# A nanobody against a bacterial HIT domain protein

The nanobody covers a surface of a bacterial HIT domain-containing protein formed by a short N-terminal helix and several nearby loops. Isoleucines and a tyrosine lie there among glutamates and an arginine. Every structure and outcome described here is computed, not measured.

Target sequence: MTECIFCRIGKKEIEAETVYEDEDNMAILDIYPRAPGHTMVIPKVHRETILDAEEREIKSLFAAVKKATTIISKTLKPEGFTIGINHGKYSGQEIEHLHIHIIPRYLNDKGSPLQSVVDNKSGETVQETAAKIRKQTIINE

Starting nanobody: EVQLVESGGGVVQPGGSLRLSCVASRISFREPVMAWYRQTPGNQRDWLATIFPGDRTFYADSVKGRFTVSRDNAKNTVYLQMNSLRPEDTALYYCRDEITGYWGQGTLVTVSS

Here is the predicted structure of the unmutated complex.
Amino acid sequence: MTECIFCRIGKKEIEAETVYEDEDNMAILDIYPRAPGHTMVIPKVHRETILDAEEREIKSLFAAVKKATTIISKTLKPEGFTIGINHGKYSGQEIEHLHIHIIPRYLNDKGSPLQSVVDNKSGETVQETAAKIRKQTIINE
Amino acid sequence: EVQLVESGGGVVQPGGSLRLSCVASRISFREPVMAWYRQTPGNQRDWLATIFPGDRTFYADSVKGRFTVSRDNAKNTVYLQMNSLRPEDTALYYCRDEITGYWGQGTLVTVSS
């Protein structure tokens, strides 16, 4: 194998509740929804994170996110969305196949803003952190 | 972290039946997505069957109609009922939690005269 469950869904070996699909991507309902309409957008090509995907694949994936969000917005009429990616095990990625969550938000849904998922205060200033990052930046592309 | 323990493997004649069990070490707050795989020496593990919450099941073409996956959530146990066994079904059988990616240790099934 050892193909992951999202690959099997993309190959139609396992049926999922599909909201949107094109040649390269699918949007399927999460079987453990955090809100009505909780959806995952998934590239059919197996990539674990955004770091191993090609740039054109990322562009295609986010276009699919927009289409799926539009469908859910018109159908379920939520008050808003939280859209995000758990990148890596410690951020909560369990299935090692890139997927983007679309979580519809509703009045009184007991949710928090996206940035509340972590509170790990730094011992350095934002300026010090930025200086470190800029030293590693490669200008040429 | 989840430990999975398979049991029920053994030796059986062609045409026979076996029932495998996979017990999870912890009760989950969510009904898990569980799968069965098998492996022969020198080959990759082959997917056989998956059971979703609400007991929706899916099977590989090679076992469809002969194998049935089921679950007893009260016992944290998933079963694979294997009927009409053939010599080519001889393999090490694994369960897997498809969300967490954890594998059991495997249980050996041998189909021979």

Residues are numbered sequentially along each chain, not by an antibody scheme. Each mutant carries one replacement in the nanobody and is compared with the current lead, initially the starting design.

## CDR3 and CDR2 around target Ile5 and Ile14

E98D shortens an acidic CDR3 side chain that only grazes target Ile5 and Ile95. The mutant is predicted to bind more tightly and becomes the current lead. Asp98 keeps the same faint contacts, but nanobody Arg96 now lies against target Glu3 and hydrogen-bonds to its backbone. Nanobody Ile99 loses its packing with target Tyr32, and nanobody Trp103 with target Thr2. The shorter acid may help indirectly, by letting CDR3 settle differently.

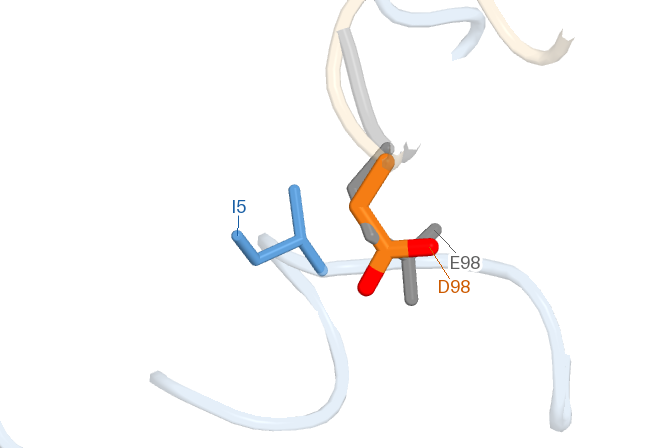
E98D beside target Ile5, with the old side chain gray, the new one orange and the target blue. Throughout, dashed lines are the polar contacts of just the one model drawn; a bond that most other predictions lack is treated as absent in the text.

F58L replaces a CDR2 ring that rests on target Ile14 and Glu15. Predicted binding is much weaker, and no reliable pose emerges. Leucine is still hydrophobic, so the loss may reflect the missing breadth of the flat ring.

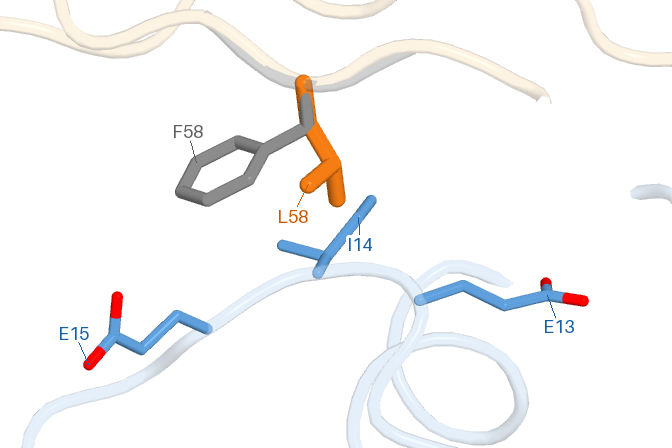
F58L on the earlier design's pose, with target Glu13, Ile14 and Glu15.

F58K puts a positive charge in place of the same ring, over target Ile14 and Glu15. This mutant is also predicted to bind far more weakly and has no well-defined placement. Any attraction to the glutamate apparently cannot make up for the lost packing.

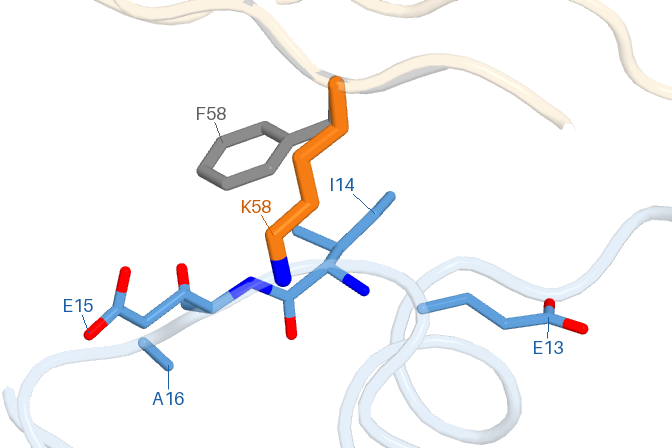
F58K on the earlier design's pose, with target Glu13 to Ala16.

## CDR1 and CDR2 near target Ile31 and Tyr32

F29K changes a CDR1 residue that makes no consistent contact with the target. The mutant is predicted to bind more tightly, and the current lead becomes F29K/E98D. Lys29 makes no lasting contact either, so the contacts do not explain the gain. Long-range attraction to the acidic surface is one possibility.

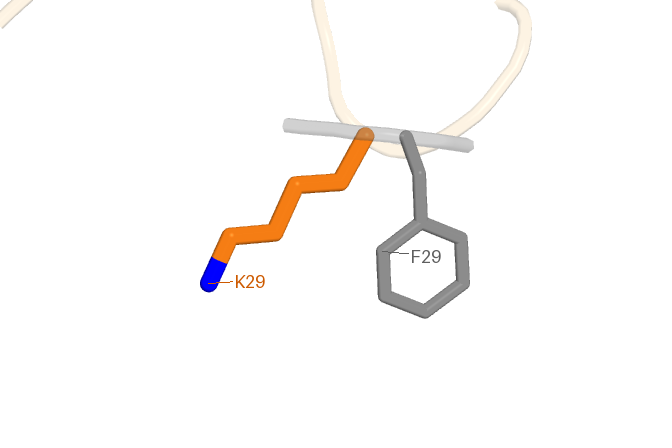
F29K, with no target residue close enough to be drawn.

R56Y exchanges a CDR2 arginine, in light contact with target Glu15 and Ile31, for an aromatic residue. Modelled binding weakens sharply, and the complex cannot be placed with confidence. Although the arginine touches little, its charge and flexibility probably suit this acidic edge better than a neutral ring does.

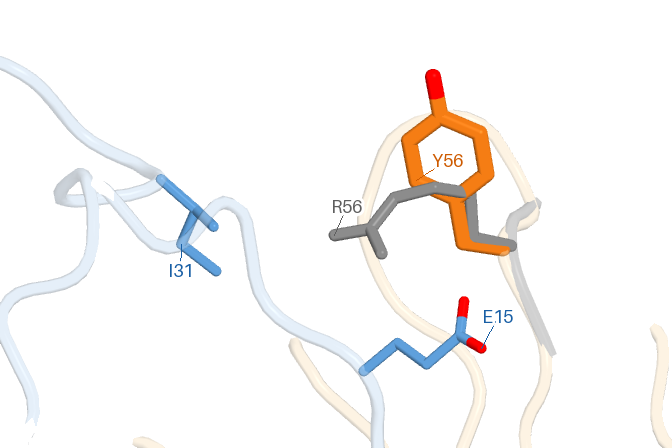
R56Y on the earlier design's pose, with target Glu15 and Ile31.

P32E replaces a CDR1 proline that just brushes target Tyr32. The mutant is predicted to bind much more weakly, without a dependable pose. Proline may hold the loop in shape, including the backbone hydrogen bond from neighbouring Glu31 to the target tyrosine. Another negative charge may also be unwelcome near this acidic surface.

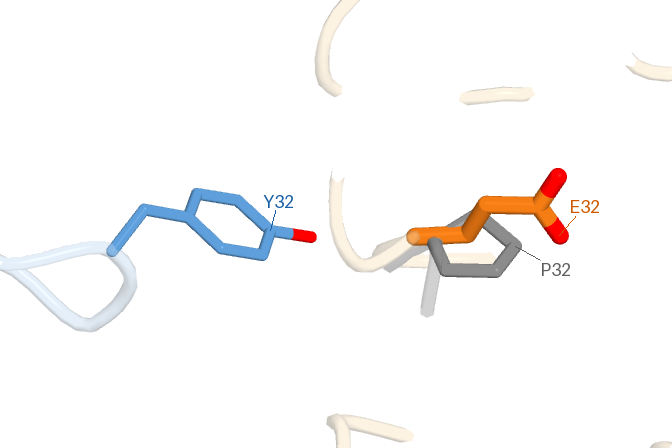
P32E on the earlier design's pose, with target Tyr32.

R30H alters a CDR1 arginine that lies against target Tyr32 and forms a salt bridge with target Glu94. Binding is predicted to be weaker, though the drop is smaller than for the preceding mutant. His30 retains the tyrosine contact but not the salt bridge. Being shorter and mostly uncharged, histidine seems able to do only one of arginine's two jobs.

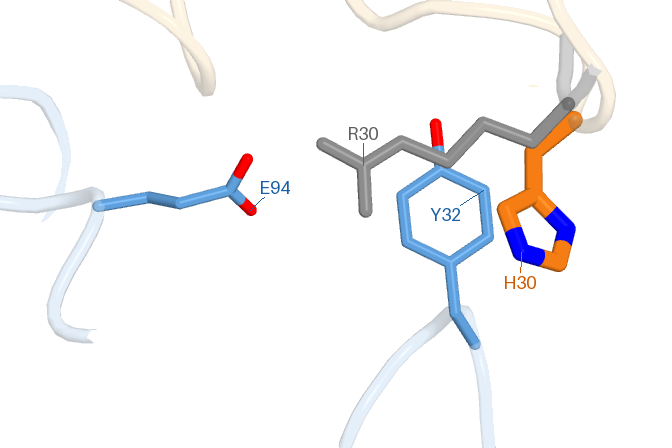
R30H with target Tyr32 and Glu94.

## CDR2 at target Ile14 and CDR3 at target Ile95

F58K is now made in the F29K/E98D lead, where the ring still covers target Ile14 and Glu15. Once again the mutant is predicted to bind far more weakly and finds no reliable pose. The need for the ring appears unaffected by the change in CDR1.

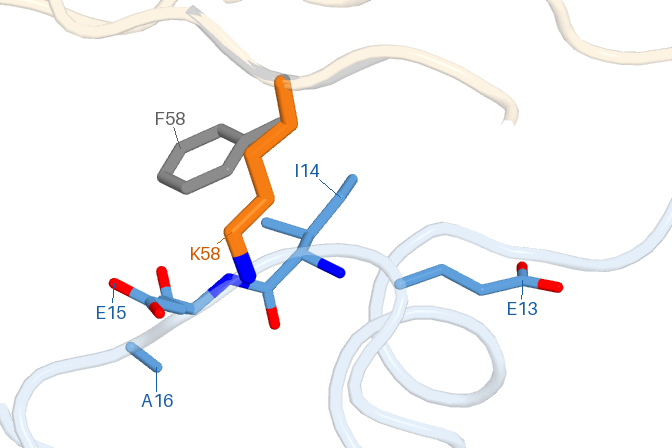
F58K on the earlier design's pose, with target Glu13 to Ala16.

I99P replaces a CDR3 isoleucine nestled against target Glu94 and Ile95. The result is much weaker predicted binding and an uncertain placement. Proline offers less hydrophobic reach and restricts the backbone, and either could spoil the fit of the loop.

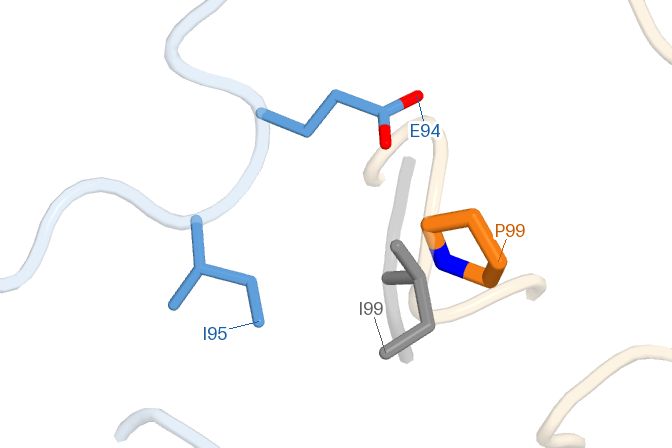
I99P on the earlier design's pose, with target Glu94 and Ile95.

D98I substitutes a branched hydrophobic residue for the CDR3 aspartate, which lightly touches target Ile5, Arg8 and Ile95. The mutant is predicted to bind much more weakly, and no convincing complex forms. Despite the nearby isoleucines, the position seems to prefer an acid, perhaps to offset the charges of target Arg8 and nanobody Arg96.

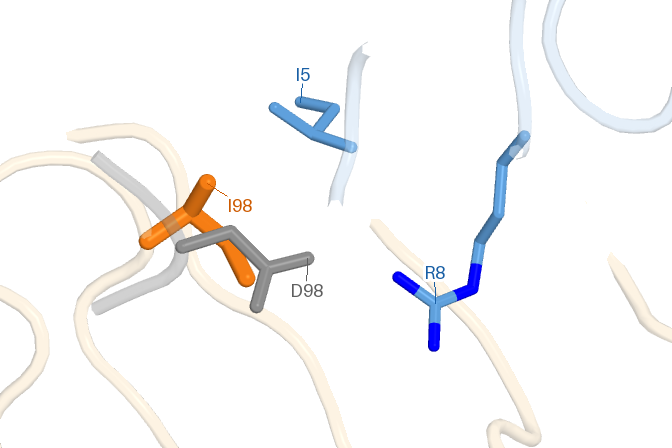
D98I on the earlier design's pose, with target Ile5 and Arg8.

I99Y places a large ring where the CDR3 isoleucine meets target Glu94 and Ile95. Predicted binding is far weaker. This mutant does have a defined pose, in which Tyr99 packs against target Ile5, Ile31, Tyr32 and Ile95 but no longer against Glu94. Wider contact is thus no guarantee of a better design. The ring may crowd the site or bury its hydroxyl unfavorably, and together with the proline result it suggests a need for isoleucine's particular shape.

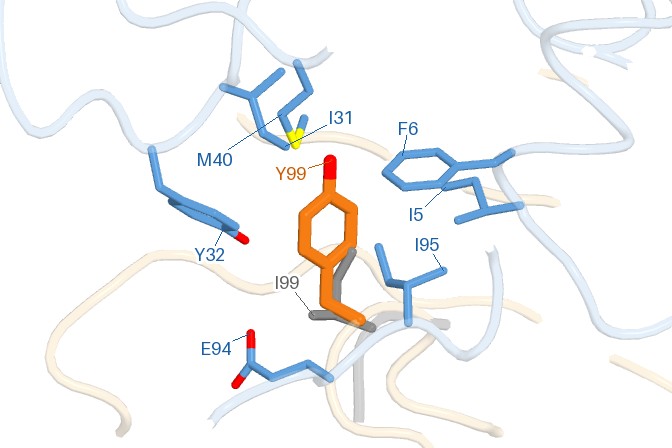
I99Y among target Ile5, Ile31, Tyr32, Glu94 and Ile95.

## CDR2 over target Ile14, Glu15 and Ile31

R56H swaps the CDR2 arginine skimming target Glu15 and Ile31 for a small polar ring. The mutant is predicted to bind much more weakly and lacks a trustworthy pose. Like tyrosine, histidine lacks arginine's reach and steady positive charge, which supports the idea that these matter here.

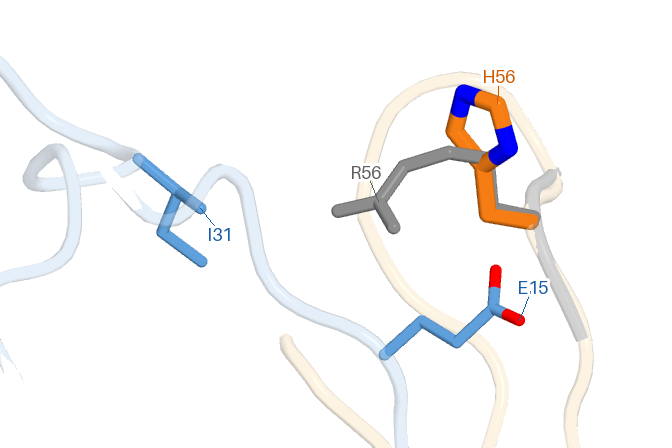
R56H on the earlier design's pose, with target Glu15 and Ile31.

F52R introduces a charge where a CDR2 phenylalanine sits among target Ile5, Ile14 and Ile31. Binding is predicted to weaken greatly, and the placement becomes unreliable. Burying a guanidinium group among three hydrophobic side chains is likely to be costly.

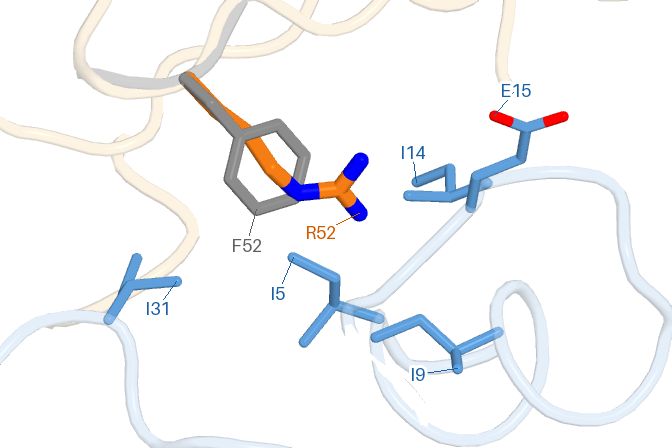
F52R on the earlier design's pose, with target Ile5, Ile14, Glu15 and Ile31.

F58T puts a small polar residue in place of the ring on target Ile14 and Glu15. The mutant is predicted to bind far more weakly, with no settled pose. Hydrophobic, charged and polar replacements have now all fared poorly here, which points to the aromatic face as the important feature.

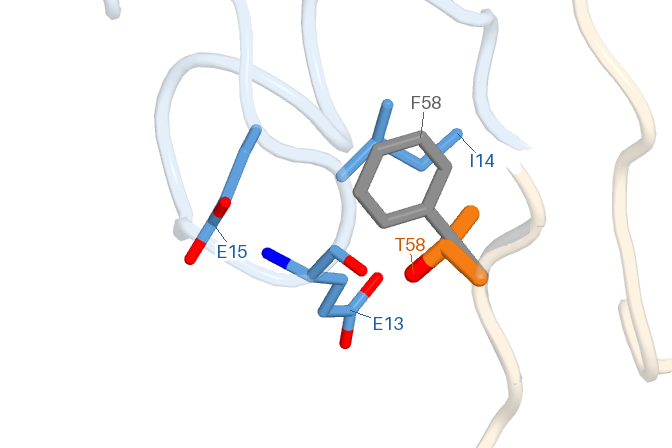
F58T on the earlier design's pose, with target Glu13, Ile14 and Glu15.

F52L reduces the CDR2 side chain that packs among target Ile5, Ile14 and Ile31, while keeping it nonpolar. The mutant is predicted to bind more tightly and becomes the current lead. Leu52 only grazes target Ile5, Ile14 and Glu15, but nanobody Arg56 gains a salt bridge with target Glu17, and nanobody Arg96 no longer sits close to the like charge of target Arg8. The smaller side chain may let the interface shift toward better charge pairing while avoiding the buried charge of F52R.

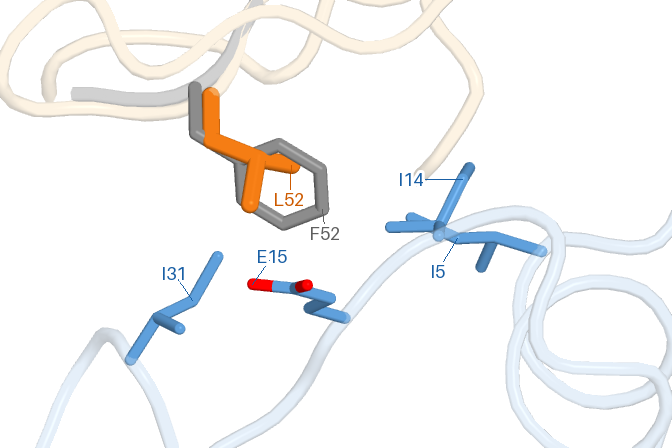
F52L with target Ile5, Ile14, Glu15 and Ile31.

## What the target asks of a binder

The best design is F29K/F52L/E98D. It has a confidently modelled interface and is predicted to bind much more tightly than the starting nanobody.

Final nanobody: EVQLVESGGGVVQPGGSLRLSCVASRISKREPVMAWYRQTPGNQRDWLATILPGDRTFYADSVKGRFTVSRDNAKNTVYLQMNSLRPEDTALYYCRDDITGYWGQGTLVTVSS

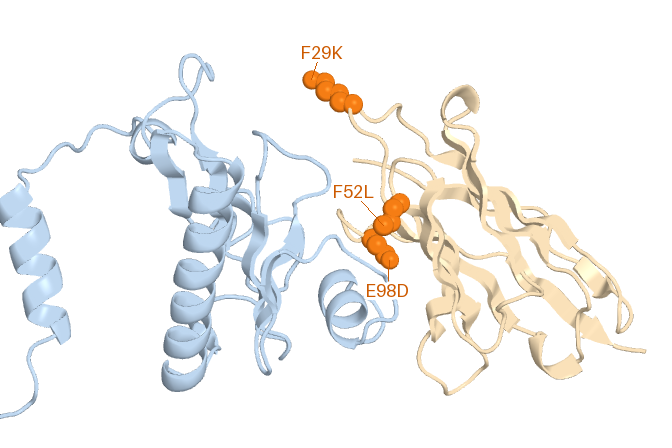
The final complex, with the target pale blue, the nanobody pale orange and the changed side chains as orange spheres.

The predictions favor nonpolar cover for the target's isoleucines. On the nanobody, this means an aromatic Phe58 over target Ile14, a compact Ile99 against target Ile95, and leucine rather than phenylalanine at position 52. Nanobody Trp47 and Thr50 also cover target Ile14, and nanobody Pro53 meets target Ile31 and Tyr32, though these three positions are untested.

Around that core, the predictions favor long basic side chains facing the glutamates. Nanobody Arg30 pairs with target Glu94, nanobody Arg56 pairs with target Glu17, and the untested nanobody Arg96 bonds to the backbone of target Glu3. They also favor a short acid at nanobody position 98, proline at 32 and, for reasons the contacts leave open, lysine at 29.

In the nanobody, they argue against removing the ring at 58, burying a positive charge at 52, trading the arginines at 30 or 56 for rings, placing glutamate at 32 or isoleucine at 98, and using proline or tyrosine at 99.